# Mutating a nanobody against the phosphocarrier protein HPr

The nanobody covered a largely helical face of the bacterial phosphocarrier protein HPr, where a hydrophobic patch of methionine, leucine and alanine was bordered by arginines and neighbouring loops.

Target sequence: MLSQEITIVNRLGLHARAAAQLVRMANEYPCDINLDKDGQISNAKSVMEVLMLGATSGTSLKISANGEKEDEALKAIIELFEARFNELE

Starting nanobody: EVQVVESGGGLVQPGGSLRLSCAASGFSSSSVVLAMAWYRQAPGNQHERVAIIEIFGRTDYRDSVKGRFTISRDNAKNTGYLQMNSLKSEDTAVYYCATEAGDLLGGYDVPDYWGQGTQVTVSS

Predicted structure:
Amino acid sequence: MLSQEITIVNRLGLHARAAAQLVRMANEYPCDINLDKDGQISNAKSVMEVLMLGATSGTSLKISANGEKEDEALKAIIELFEARFNELE
Amino acid sequence: EVQVVESGGGLVQPGGSLRLSCAASGFSSSSVVLAMAWYRQAPGNQHERVAIIEIFGRTDYRDSVKGRFTISRDNAKNTGYLQMNSLKSEDTAVYYCATEAGDLLGGYDVPDYWGQGTQVTVSS
């Protein structure tokens, strides 16, 4: 299992479109992927669970990947966050 | 078929109030309206997002309307509202409702559905 903390940098945070991109990315990998916001754990493969976090810009999350291709999964997800979910702001 | 219909626009004096409504219908039973947003466009300007409300109640507002506008939604009716108080001439624009809906059985796309717009005019 690998984990890393990241800070959300896009203006709207994990809103509907950002959440959909994250979930699509996470579903490309066979490992378990979870988001932890201050103890609230969400399955990164479920759009409703991701949205329930209510994670806003500036929020810190711990991302974990556990299983086959966990290294690739964590790297891809971190890159998506760092790219602001491909949003201009 | 999906329909998004705005209402509540009109002519109002500076300092006045209006309440816009957005009725969204025609979604499949597996679709969920994940967010509702209000955009506006004045002549010669680009569309700008005024406010957005997520399915679980989180909101974001354009800085120029914070404290004056309040967005809300009724999830059971797929209806959204924009309460606009302390209106100024610069709020004059066509206001559009946009819904972001995802099909829970589908491939994670969240397409936008837009209304035809409702005119808000703030003038003495």

All structures and binding effects below were predicted by computation, and none was measured in an experiment. Residues were numbered sequentially along each chain, without an antibody numbering scheme.

In the starting model, the binder's Leu34 and Phe56 covered the hydrophobic patch around HPr Leu51. CDR2 also reached the target loop carrying Arg11, while CDR3 lay along the helix carrying Arg24. Each mutant was built on the best design up to that point, called the working design.

## I55M and D60F

Both mutations fell in CDR2. Ile55 only grazed HPr Met48 and Leu51, whereas Asp60 formed a salt bridge with HPr Arg11 and rested against Leu12. The pair was predicted to be deleterious and was dropped. The mutant could not be placed reliably on the target. Losing the carboxylate beside Arg11 was a plausible cause, although I55M may have contributed.

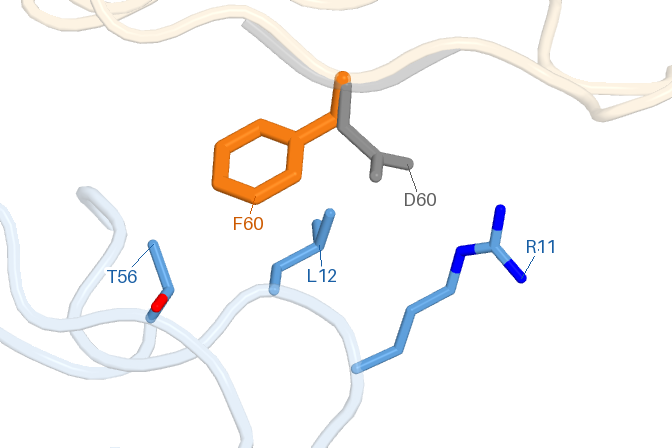
D60F laid onto the earlier design's pose near HPr Arg11, Leu12 and Thr56, with the old side chain gray, the new one orange and target residues blue. The close-ups each come from a single predicted structure, whose polar contacts are dashed; some don't hold up in repeat predictions, and the text doesn't count them.

## E54Q and R58T

In CDR2, Glu54 lay against HPr His15 and hydrogen-bonded to the backbone of Ala16. Arg58 hydrogen-bonded to the target backbone at Leu12 and Ala55 and leaned on Thr56. Together the mutations were predicted to be beneficial, and this mutant became the working design.

Gln54 preserved the glutamate's contacts, which evidently needed no charge, while Thr58 only brushed HPr Gly54 and Thr56. Elsewhere, binder Asp60 gained packing against HPr Arg11, and binder Glu100 against Arg17. Removing a long cationic side chain may have suited this arginine-rich surface, but neither mutation could be credited alone.

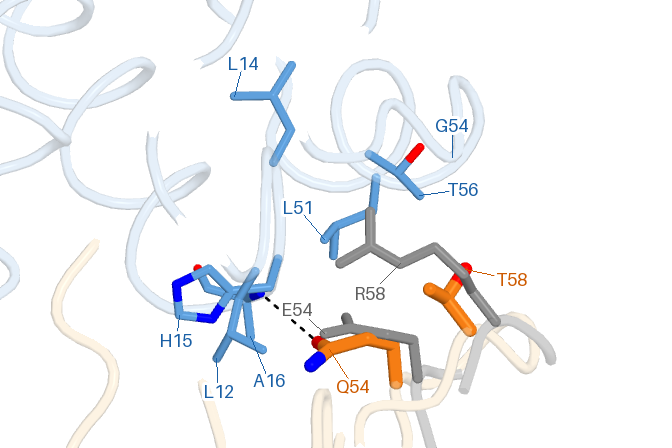
E54Q and R58T with nearby HPr residues, including Leu12, His15, Ala16, Gly54 and Thr56.

## T58S

This mutation removed a methyl group from the new Thr58, which sat in light contact with HPr Gly54 and Thr56. It was predicted to be deleterious, so threonine stayed. No dependable binding orientation emerged. Threonine's branched side chain may have steadied the CDR2 strand, since its faint target contacts explained little.

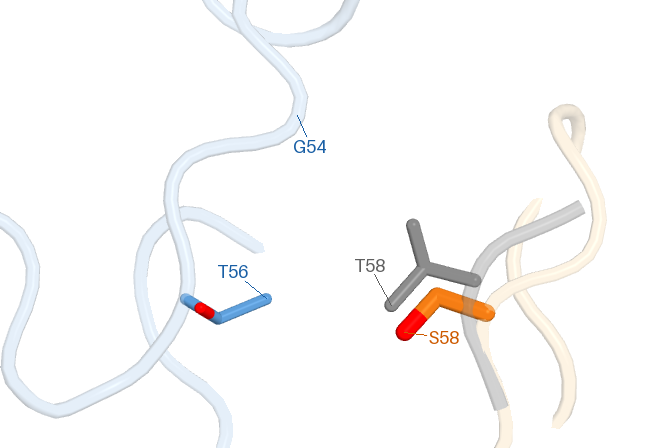
T58S beside HPr Gly54 and Thr56.

## D103N

Asp103 in CDR3, which had no persistent contact with HPr, was exchanged for its uncharged amide. The change was predicted to be beneficial and was carried forward. Asn103 did not engage the target either, so the contacts left the gain unexplained. An effect on the loop's shape or internal charge balance was possible.

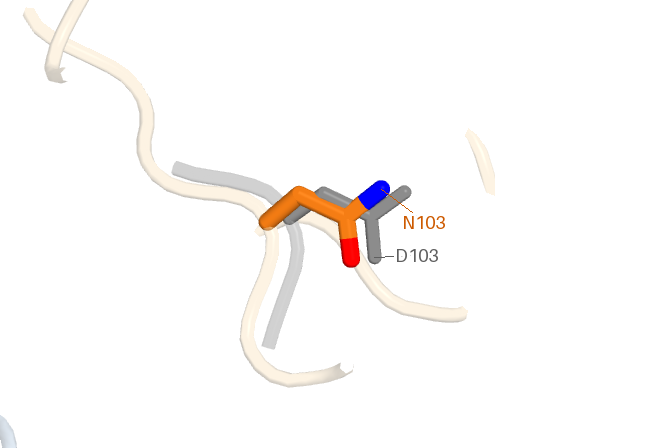
D103N, with no HPr residue close enough to be drawn.

## F56G and V110M

Phe56 in CDR2 nestled against HPr Met48, Leu51 and Met52, and the backbone of Val110 in CDR3 hydrogen-bonded to HPr Arg17. The double mutant was predicted to be strongly deleterious and was discarded. Its position on the target was uncertain. Glycine removed an aromatic ring well suited to covering methionine and leucine, which seemed the likelier cause, though V110M was not tested separately.

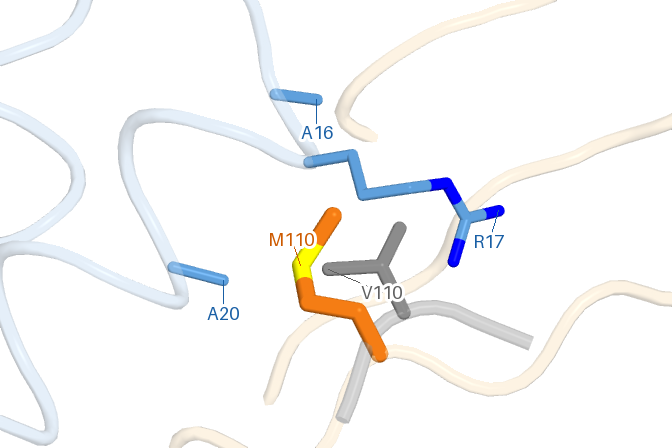
V110M near HPr Ala16, Arg17 and Ala20.

## S31D

Ser31 in CDR1 made no lasting contact with the target. Aspartate there was predicted to be strongly deleterious, and the working design kept serine. The mutant gave no trustworthy complex, and the contacts offered no reason. The added charge might have disturbed the conformation of CDR1.

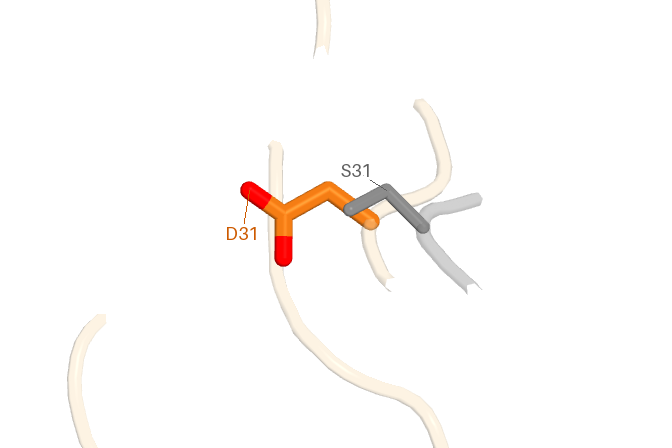
S31D, with no target residue within drawing distance.

## Y108G

Tyr108 in CDR3 lay across HPr Val23, Arg24 and Asn27 and hydrogen-bonded to that asparagine. Removing its side chain was predicted to be deleterious, and tyrosine was retained.

Gly108 kept only a glancing contact with Arg24. Binder Leu104 gained a backbone-to-backbone hydrogen bond with HPr Met48, while binder Leu34 lost its packing against Leu51. Tyrosine probably suited this partly polar stretch of helix because it offered both a broad ring and hydrogen bonding.

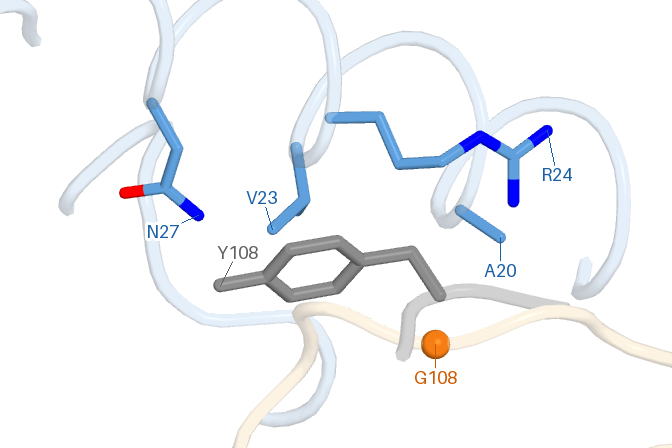
Y108G alongside HPr Ala20, Val23, Arg24 and Asn27.

## F56E and D112F

This mutant replaced Phe56, the ring covering HPr Met48, Leu51 and Met52, along with CDR3 Asp112, which formed a salt bridge with HPr Arg17. The combination was predicted to be strongly deleterious and was not kept. No reliable pose was found. Either mismatch could have been responsible, as one put a charge at a hydrophobic patch and the other took an acidic partner from an arginine.

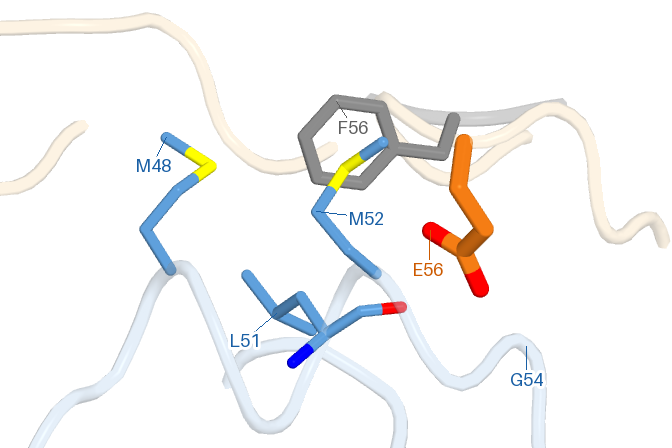
F56E with HPr Met48, Leu51, Met52 and Gly54.

## L34F

Leu34 in CDR1 packed against HPr Ala16 and Leu51. Enlarging it to phenylalanine was predicted to be strongly deleterious, so leucine remained.

Phe34 touched the same target residues, and framework Arg49 gained a salt bridge with HPr Glu89. However, binder Leu104 lost its packing against HPr Met48, as did binder Tyr108 against Asn27. The larger ring may have wedged the surfaces apart, suggesting that size mattered here as well as hydrophobicity.

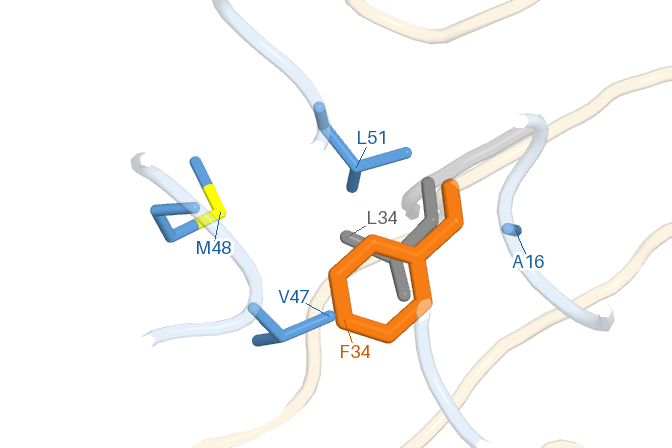
L34F among HPr Ala16, Val47, Met48 and Leu51.

## D109Y

Asp109 in CDR3 had formed a salt bridge with HPr Arg24 at the start, but only skimmed it in the working design. The tyrosine mutant was predicted to be strongly deleterious and was set aside. Tyr109 found no stable target contact. A negative charge near Arg24 may have been useful even without a close ion pair.

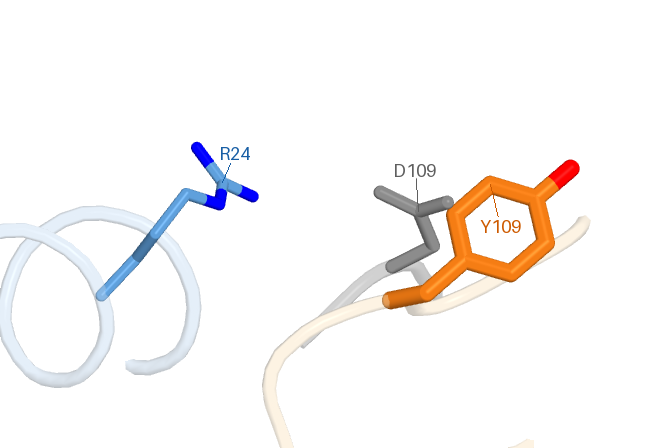
D109Y next to HPr Arg24.

## E100W

Glu100 in CDR3 both packed against HPr Arg17 and formed a salt bridge with it. Tryptophan was predicted to be strongly deleterious, leaving the working design unchanged. The complex could not be modelled with confidence. The bulky indole probably fitted poorly, and it could not balance the arginine's charge.

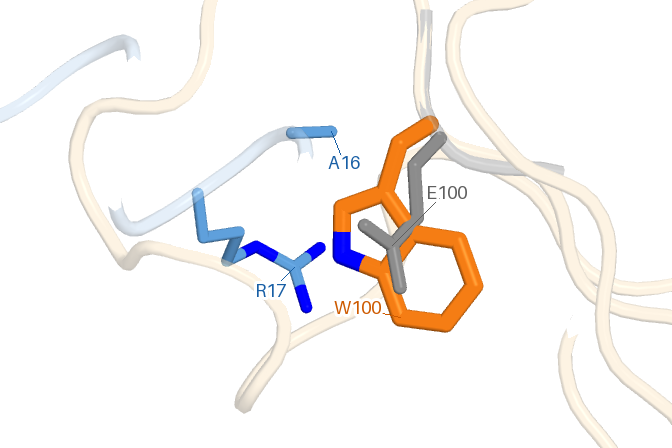
E100W laid onto the earlier design's pose, with HPr Ala16 and Arg17.

## P111Y

Pro111 in CDR3 made only marginal contact with HPr Arg17. Its replacement by tyrosine was predicted to be beneficial and entered the working design.

Tyr111 itself had no consistent contact with the target. The adjacent Val110 now packed against Arg17, while binder Glu100 ceased to do so. The benefit therefore looked indirect, perhaps arising because the loop settled differently without proline's backbone constraint.

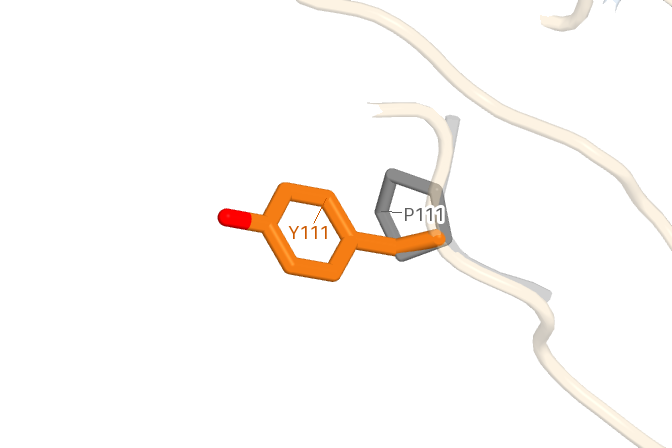
P111Y, with no HPr residue near enough to appear.

## L105G

Leu105 in CDR3 had no sustained contact with HPr. Trimming it to glycine was predicted to be about neutral, and the mutant was not adopted. Gly105 likewise stayed free of the target, consistent with a side chain that contributed little to the interface.

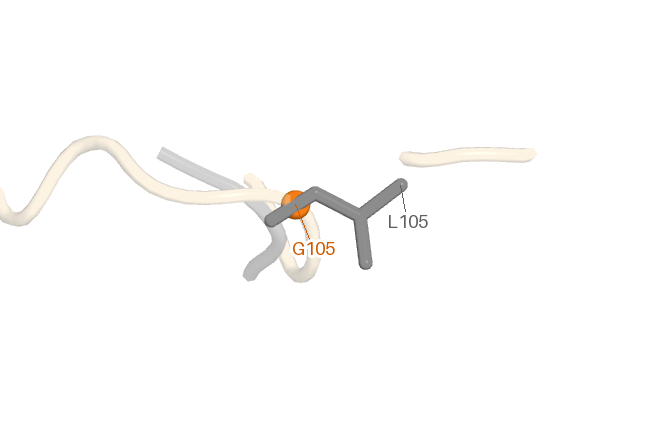
L105G, with no target residue close enough to show.

## E100F

By this stage Glu100 touched HPr Ala16 and Arg17 only lightly. Phenylalanine in its place was predicted to be strongly deleterious, and glutamate stayed.

Phe100 did pack against Arg17, but binder Val110 lost both its packing and its backbone hydrogen bond to that residue. Binder Asp60 also lost its packing against HPr Arg11. As with tryptophan, an uncharged ring seemed a poor substitute for an acid, and it may have displaced neighbouring contacts.

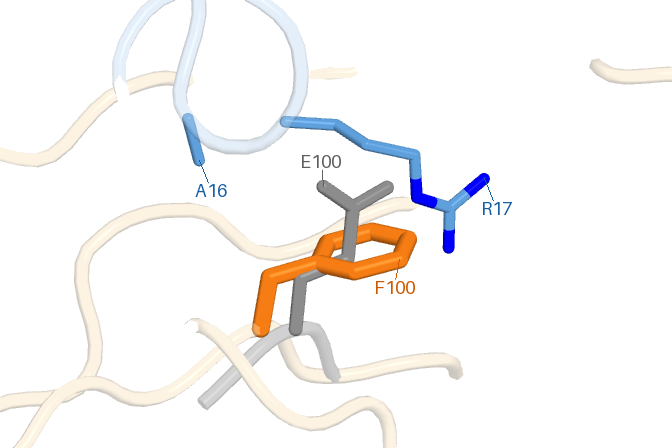
E100F beside HPr Ala16 and Arg17.

## T58R and G102P

Thr58, at the fringe of HPr Gly54 and Thr56, was returned to arginine, and CDR3 Gly102, which had no regular target contact, became proline. This pairing was predicted to be strongly deleterious and was rejected.

Arg58 again hydrogen-bonded to the backbone of HPr Leu12 and leaned on Thr56, while Pro102 remained unengaged. Binder Val110 gained packing against HPr Ala20, and binder Lys66 no longer sat close to the like-charged Arg11. On the other hand, binder Asp60 and Leu104 lost their packing against HPr Arg11 and Met48, respectively. The arginine's bulk and charge, a proline-stiffened CDR3, or both could have accounted for the result.

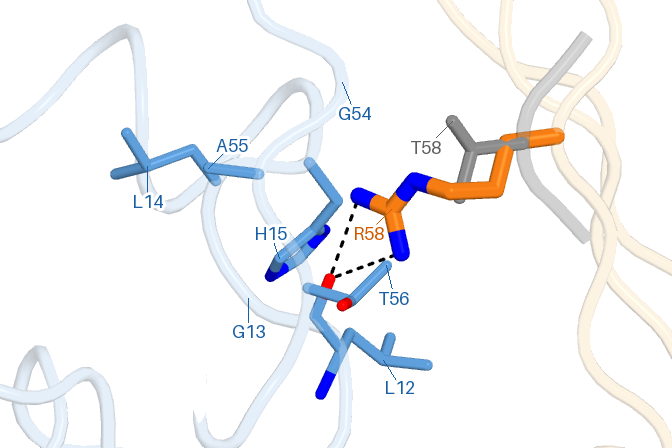
T58R with HPr Leu12 through His15 and Gly54 through Thr56.

## G102I and L105G

Neither Gly102 nor Leu105 in CDR3 was in steady contact with HPr. Mutating them together was predicted to be beneficial, and both changes were kept.

Ile102 just reached HPr Val47, Gly105 stayed unengaged, and binder Leu104 lost its packing against HPr Met48. Because L105G alone had been about neutral in the same background, the gain probably came from G102I, possibly helped by the new glycine's flexibility. So light a hydrophobic contact was at most a partial explanation.

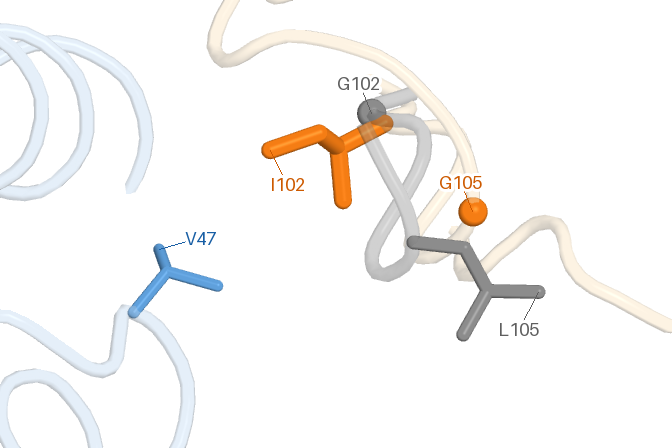
G102I and L105G with HPr Val47.

## The design carrying E54Q, R58T, G102I, D103N, L105G and P111Y

This last working design was the best overall, and its mutations together were predicted to be strongly beneficial relative to the start. Its interface was modelled with confidence.

Final nanobody: EVQVVESGGGLVQPGGSLRLSCAASGFSSSSVVLAMAWYRQAPGNQHERVAIIQIFGTTDYRDSVKGRFTISRDNAKNTGYLQMNSLKSEDTAVYYCATEAINLGGGYDVYDYWGQGTQVTVSS

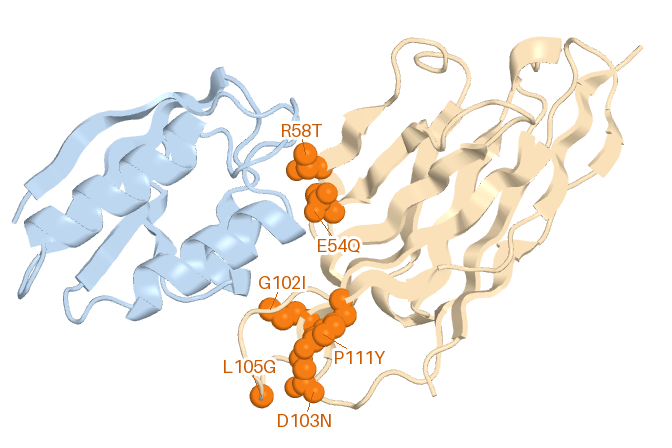
The whole final complex, with HPr pale blue, the nanobody pale orange and side chains that differ from the start as orange spheres.

## What the predictions favored against HPr

The predictions favored closely fitting nonpolar side chains over the hydrophobic patch. In the final model, binder Phe56 covered HPr Met48, Leu51 and Met52, binder Leu34 met Ala16 and Leu51, and binder Val32 rested on Met48. The binder's Tyr108 supplied a ring and hydrogen bonds along HPr Val23, Arg24 and Asn27, and its Gln54 offered a polar group to the backbone of Ala16.

They also favored acids facing the target's arginines. Binder Asp60 and Asp63 paired with Arg11, Glu100 and Asp112 with Arg17, and Asp109 with Arg24. The predicted gains came around these anchors, from threonine at binder position 58 together with Gln54, and from CDR3 positions with little direct contact.

The changes to avoid were aromatic replacements for the arginine-facing acids, a larger ring at Leu34, and loss of the ring at Tyr108 or Phe56, although the evidence for Phe56, Asp60 and Asp112 came only from double mutants. Serine at binder position 58 and aspartate at 31 were also disfavored, so having little contact with HPr did not make a position safe to change.